The chemical problem at this site on TonB, an energy transducer from Sphaerotilaceae, is to complement a surface that mixes nonpolar side chains with positively charged ones. The site spans β-strands, loops and part of a helix, and any polar group buried there needs a partner to replace the water it gives up.

Target sequence: MIARIKPNIVFVDDLATNPEAVVLVRLAPDGRIIGHKLVRSSGVREWDQAVQRAIERTEVLPRDVDGRVPSSMEITFRPRE

Starting antibody Fv: VH: QVQLVQSGAEVKKPGASVKVSCKASGYTFTKYGISWVRQAPGQGIEWMGWISPKYGGTNYAQKVQGRVTMTTDRSTSTAYMDLRSLRSDDTAVYYCARLDPGRYDEYSDDYYSDVWGQGTTVTVSS VL: DVVMTQSPLSLPVTLGQPASISCRSSQSLDDFFGDTDINWFQQRPGQSPRRLIYKASNRVSGVPDRFSGSGSGTDFTLKISRVEAEDVGFYYCMQDEDFIWTFGGGTKVEIK

Modelled complex:
């Protein structure tokens, strides 16, 4: 799931910390991203914005191995994995 | 017991600065952000900003941008709000508060677990 | 920049009668999860504020059921079904999307 979003993250700062943002994402049955909401701020506004913009650019997440898509999911984002 | 305990009342002259402290106890300080609000006499609540103790990042209200600095000291579980270039209309009671929503896995009874400091009166007069 | 506008500014009420406070936001507070992210706070004289209502209509634990919230989009209401003496004080709506907190101007409830 993160692997589809991560390439769309545009973030230029090199932070000493590895801040963590958590975003709740709403999905259609076909995997289209139909909404999102920041549920934990990283404390770094530019990171929070970058991950939300990346979600908007991604548009679709892959189905699981059973062909199912959860109606929502929480995704944790850190600049360094 | 979860609590936020603030420093005592301050009297300042115009042009000075004030630094209010807010000591947290009873919870893991880095799990939640700290908001600062103020309330001038007879007026409503005005949000001033928010700080992440874990990462140090801040969001400031536009009205105080450039005059406020919020910091934390994780070793003492203390948040600070420093307001500079004081004016008479900065006279207010200043509160720190933990207002962040709960974790996604839901707590026992409530989505919010607000904690408020007792308030710090700052008076700016000549 | 979300702006929150409350009315009335002052609300004198007879004990035992209902009270209704309105709040309007400059943009929709509906989220993509079926919630409306509006909160209501009470501040009694000399006390710190306390949250009464979150997500438009959910009472915080320990808040009496005479308090109810409603509304969606940009228009929200807090109702007190029968005002009691301890309900005197200030009431604020508040939005908190994206970790920016915006309070309405407040409504003073007093017994006439």

Residues are numbered sequentially along each chain. H: and L: mark the heavy and light chains, and unprefixed residues belong to the target. All structures and outcomes here are model predictions, plausible but untested by experiment. Each mutant is built on the working design, the best so far, and compared with it.

## Mutant 1

H:Y55G/L:F32A removes two rings. H:Y55 contacts P19, E20 and S42, while L:F32 lies against G35 and makes a backbone hydrogen bond to R26.

The pair is predicted to be neutral and is not kept. The antibody docks differently, with H:G55 free of steady contact and L:A32 beside L24, so the rings may still matter in the original pose.

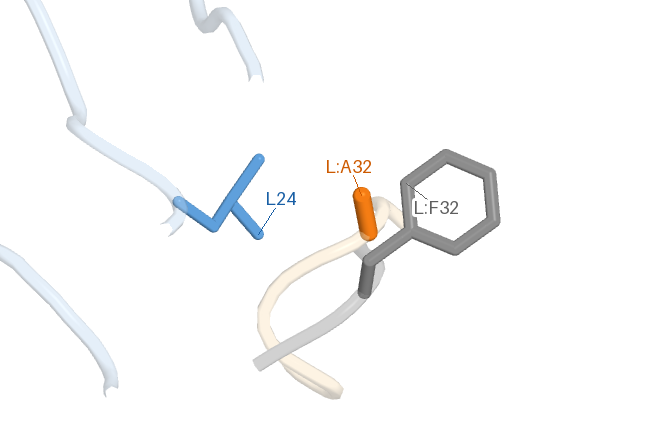
L:F32A near L24, with the old binder laid onto the new pose; close-ups show old side chains gray, new ones orange and target residues blue. Dashes in these pictures mark polar contacts in a single prediction; only those that persist from model to model count as bonds in the text.

## Mutant 2

In H:S52D/H:Y104F/L:F99M, the original serine grazes S42 and G43, the tyrosine touches E74, and the phenylalanine covers L38 through S41.

Predicted affinity decreases, and no reliable pose emerges. Flexible methionine may be a poor replacement for a flat ring, but the three effects cannot be separated.

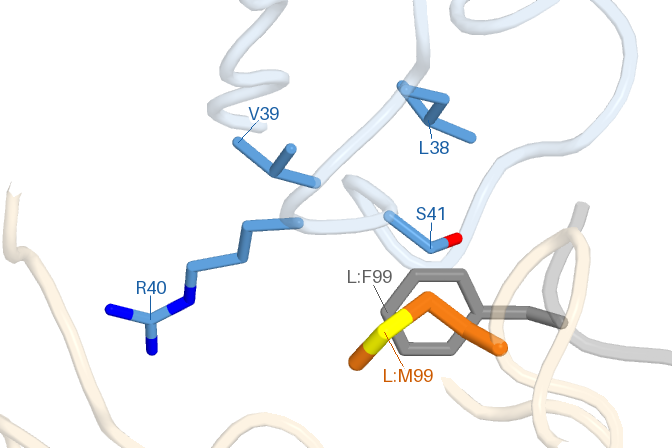
L:F99M with L38, V39, R40 and S41.

## Mutant 3

H:P101V/L:F33W changes a proline without steady contact and a ring nestled among L24, V25, R26, H36 and K37.

The calculation disfavors it and leaves the docking uncertain. Tryptophan may be too large, or valine may loosen CDR-H3.

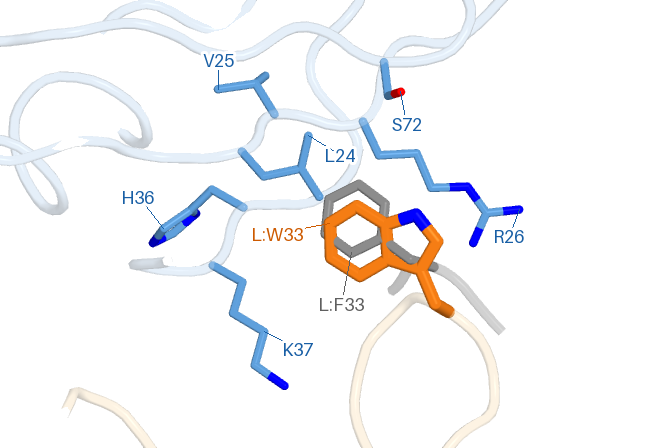
L:F33W with L24, V25, R26, H36 and K37.

## Mutant 4

H:S52A/L:F32L alters the serine skimming S42 and G43 and the ring beside R26 and G35.

This mutant is predicted to bind worse. Without a dependable pose, the cause is unclear.

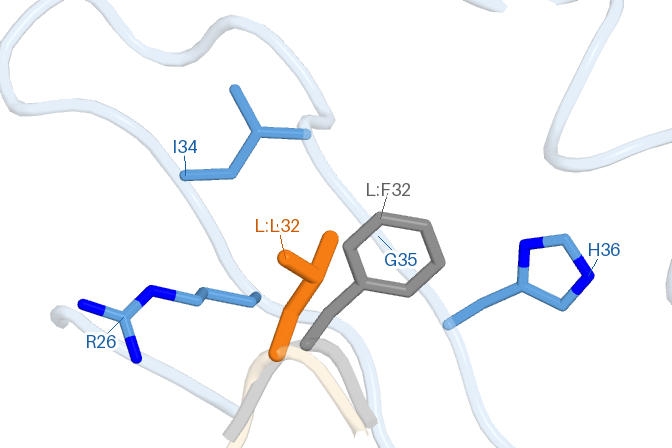
L:F32L with R26, I34, G35 and H36.

## Mutant 5

H:G57L/L:F99L puts leucines in place of a glycine that brushes G43 and the ring spanning L38 through S41.

The result is a predicted loss, with no convincing placement. Leucine might crowd the glycine's position or cover the target strand less well than phenylalanine.

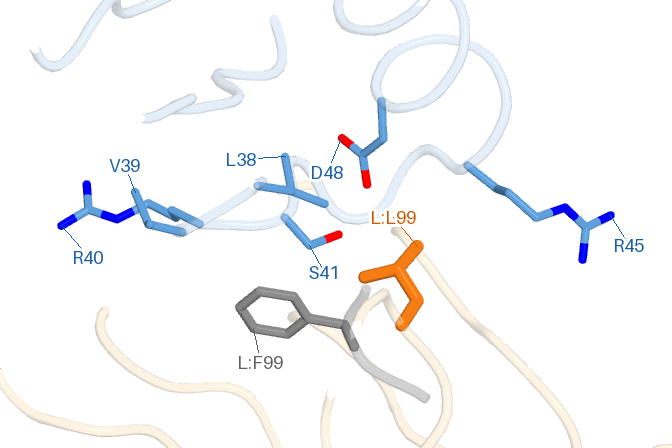
L:F99L laid onto the earlier pose, near L38, V39, R40 and S41.

## Mutant 6

H:G102N/H:R103K changes neighboring CDR-H3 residues, neither in steady contact with the target.

Predicted affinity increases, and this becomes the working design. H:N102 hydrogen-bonds to R40, while H:K103 rests against V39 and pairs with it backbone to backbone. H:P101 gains a similar bond with S41, and H:N59 reaches R45. The substitutions probably help the loop lie along the target's exposed backbone, whose hydrogen bonds depend on alignment more than side-chain charge.

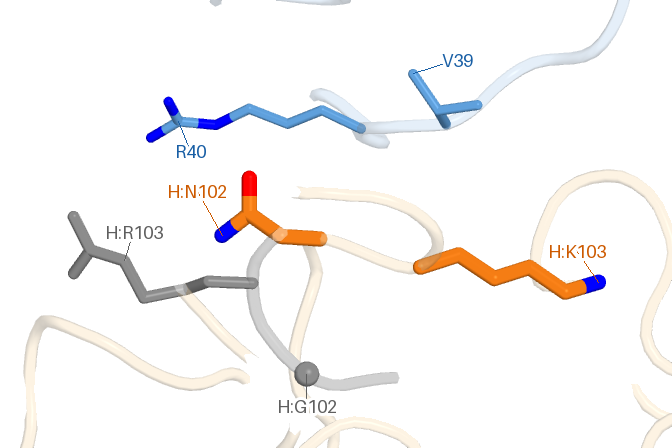
H:G102N/H:R103K near V39 and R40, with the old binder laid onto the new pose.

## Mutant 7

H:G33F/H:L99H also replaces two residues with no steady contact.

The pair is predicted to be beneficial and is carried forward. H:F33 covers S41 and G43, and H:S52 closes in on G43, while H:H99 stays off the target. H:W50 leaves S41, and hydrogen bonds from H:N102 to R40 and H:T58 to G43 disappear. Small target residues let a ring approach the backbone, which may outweigh those losses, though the histidine could contribute indirectly.

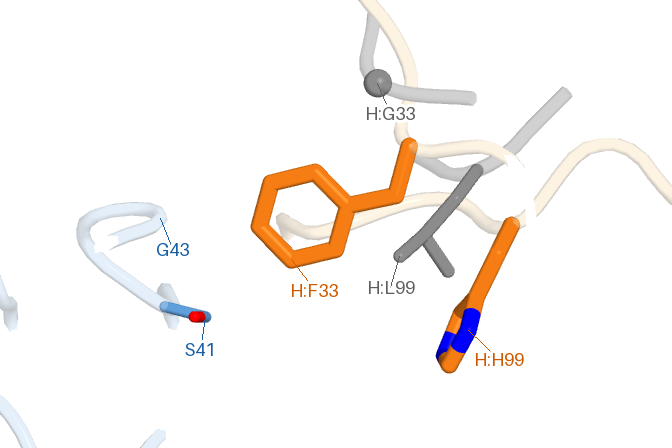
H:G33F/H:L99H with S41 and G43.

## Mutant 8

Next is H:Y55Q/H:Y104M/H:D105S. H:Y55 now touches T17, P19 and S42, H:Y104 touches V39 and E74, and H:D105 has no steady partner.

This brings a predicted gain, and all three join the working design. H:Q55 hydrogen-bonds to T17 and contacts G43 and V44. H:M104 keeps only V39, H:S105 remains unengaged, and L:F33 gains contact with H36. A flexible amide plausibly suits these polar loops, but the credit belongs to the set.

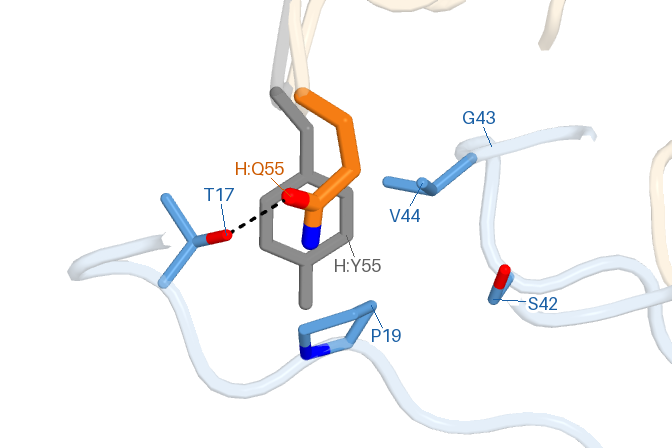
H:Y55Q with T17, P19, S42, G43 and V44.

## Mutant 9

H:S52A/L:F32L/L:F33V shrinks the serine against G43, the ring along R26, I34 and G35, and the ring reaching from L24 to K37 and S72.

The mutant is disfavored by the calculation. H:A52 retains G43 and L:L32 still finds neighbors, but L:V33 only grazes L24, suggesting that valine cannot fill the space. H:Q55 also trades its hydrogen bond from T17 to S42, and H:K103 approaches the like-charged K37.

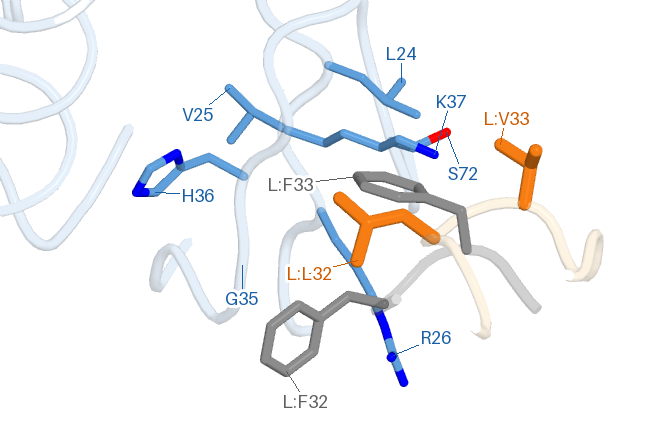
L:F32L/L:F33V with L24, V25, R26, G35, H36 and K37.

## Mutant 10

H:P101K/H:K103N/L:F99P replaces the backbone partners of S41 and V39, along with the ring over L38 through S41.

Predicted affinity decreases sharply. Both backbone bonds vanish, L:P99 loses steady contact, and H:K101 sits near K37. Charge repulsion probably compounds the lost pairing and packing.

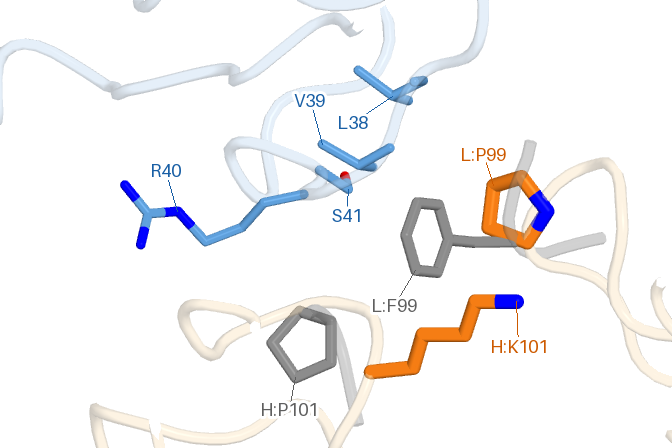
L:F99P/H:P101K with L38, V39, R40 and S41.

## Mutant 11

H:G57L/H:P101V changes the glycine at the edge of G43 and the proline bonded to S41.

A large predicted loss follows. The pose shifts, taking H:L57 to D30 and H:V101 loosely toward A28, R32 and I34, while H:F33 leaves S41. Added bulk or altered loop shape may make the original fit untenable.

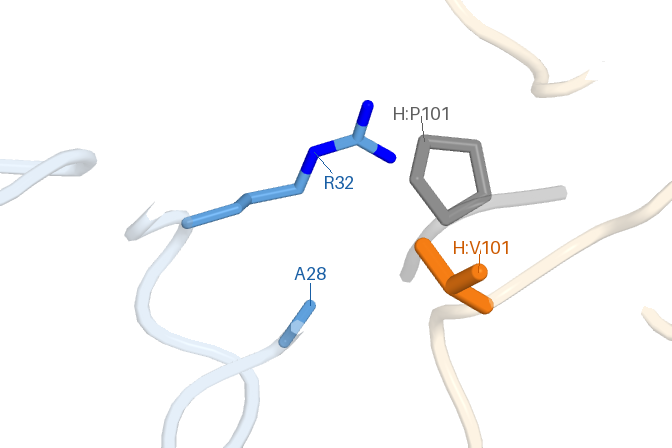
H:P101V near A28 and R32, with the old binder laid onto the new pose.

## Mutant 12

L:D37K/L:F99P reverses the charge of an aspartate salt-bridged to target K37 and removes the ring covering L38 through S41.

It is predicted to bind far worse. L:K37 now faces another lysine, and L:P99 reaches only L38 and S41. Repulsion and reduced coverage probably both contribute.

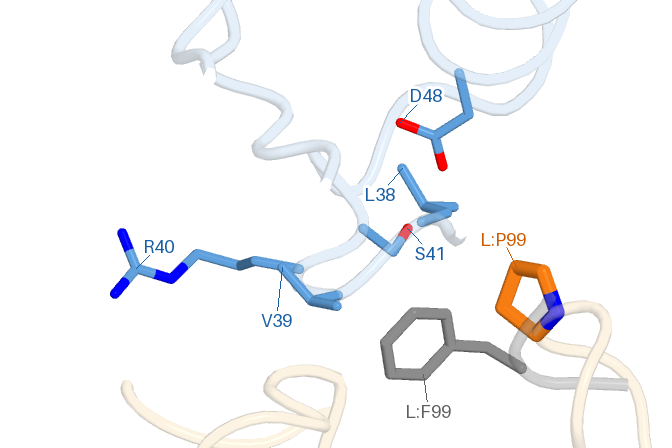
L:F99P with L38, V39, R40 and S41.

## Mutant 13

In H:H99R/H:M104I/L:D98N, the histidine has no steady contact, the methionine meets V39, and the aspartate lightly touches L38 and Q52.

The combination is predicted to be deleterious. The replacements keep much the same contacts, yet the salt bridge from L:D37 to K37 is lost. A more positive binder may suit this basic surface less well, though local contacts do not explain the loss.

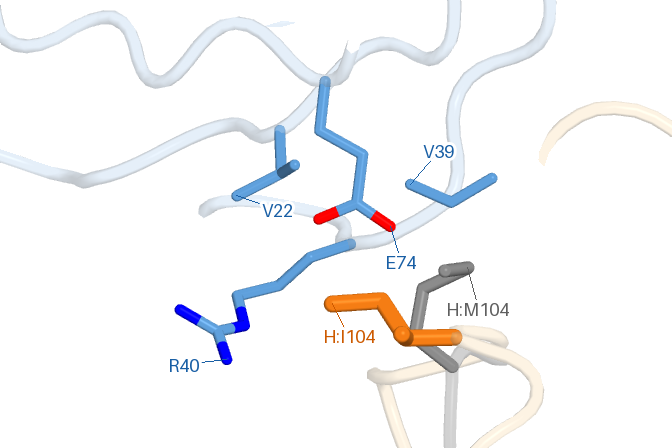
H:M104I with V22, V39, R40 and E74.

## Mutant 14

H:D110E/L:D37Y changes one aspartate with no steady contact and another salt-bridged to K37.

The calculation strongly disfavors it. H:E110 stays unengaged, and L:Y37 touches and hydrogen-bonds to K37, but L:F32 loses its packing against R26 and I34. A bulky neutral partner seems a poor substitute for a compact carboxylate.

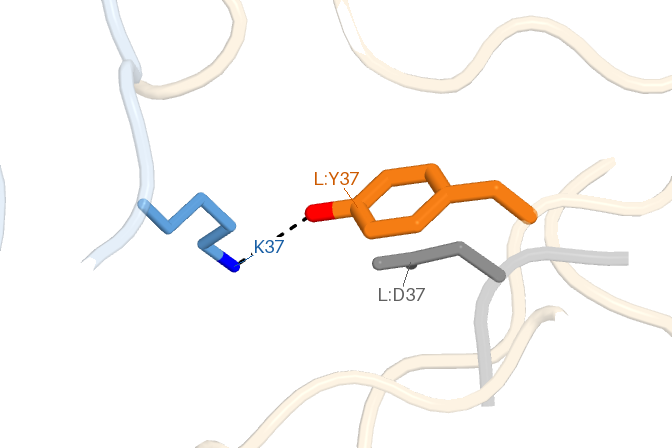
L:D37Y with target K37.

## Mutant 15

H:F33N/L:F33Q/L:F99S makes three rings polar. They respectively cover S41 and G43, the patch around L24 and K37, and L38 through S41.

Predicted affinity falls steeply, and the model cannot settle on a pose. Losing so much buried nonpolar surface is the likely cause.

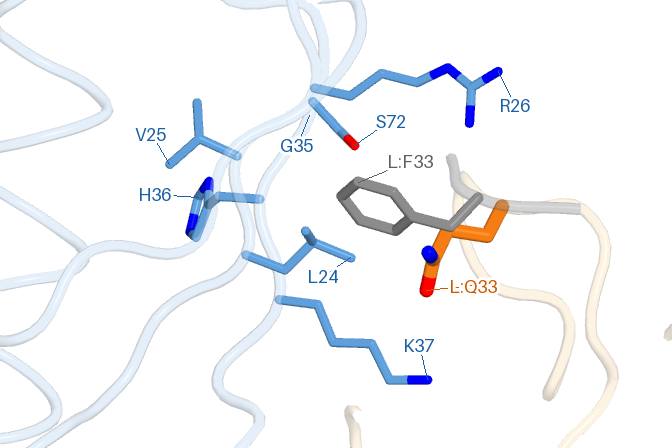
L:F33Q with L24, V25, R26, H36 and K37.

## Mutant 16

L:F33Y/L:F99N adds a hydroxyl to the ring in the L24 patch and replaces the ring over L38 through S41 with an amide.

The predicted loss is large. L:Y33 keeps only L24 and S72, L:N99 just brushes S41, and the L:D37 salt bridge breaks. Both positions appear to prefer nonpolar rings, though neither is tested alone.

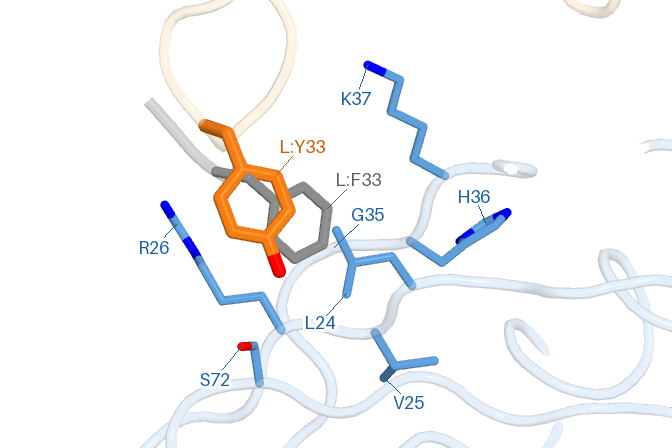
L:F33Y with L24, V25, R26, H36, K37 and S72.

## What the target wants

The best design is mutant 8, which carries H:G33F/H:Y55Q/H:L99H/H:G102N/H:R103K/H:Y104M/H:D105S. It has a confidently modelled interface and is predicted to bind far better than the start.

Final sequence: VH: QVQLVQSGAEVKKPGASVKVSCKASGYTFTKYFISWVRQAPGQGIEWMGWISPKQGGTNYAQKVQGRVTMTTDRSTSTAYMDLRSLRSDDTAVYYCARHDPNKMSEYSDDYYSDVWGQGTTVTVSS VL: DVVMTQSPLSLPVTLGQPASISCRSSQSLDDFFGDTDINWFQQRPGQSPRRLIYKASNRVSGVPDRFSGSGSGTDFTLKISRVEAEDVGFYYCMQDEDFIWTFGGGTKVEIK

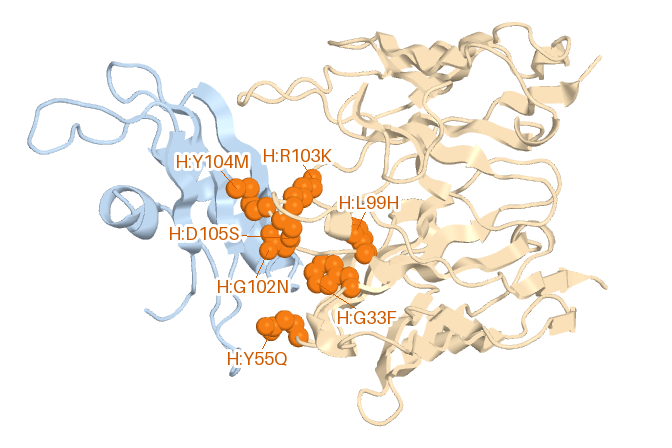
The final complex, with the target pale blue, the binder pale orange and substituted side chains as orange spheres.

The predictions favor phenylalanine at L:33 against the L24 patch, at L:99 along L38 through S41, and at H:33 over S41 and G43. They favor carboxylates at L:31 and L:37 around K37, and a CDR-H3 shaped so that H:P101 and H:K103 pair with the backbone of S41 and V39. An amide at H:55 to meet T17 and a nonpolar side chain at H:104 against V39 complete the fit, with weaker evidence for the ring at L:32.

Since substitutions come in groups, these individual preferences remain inferences. The patterns to avoid are positive charge near K37, bulk at H:57, replacement of H:P101, and smaller, larger or more polar substitutes for the key phenylalanines.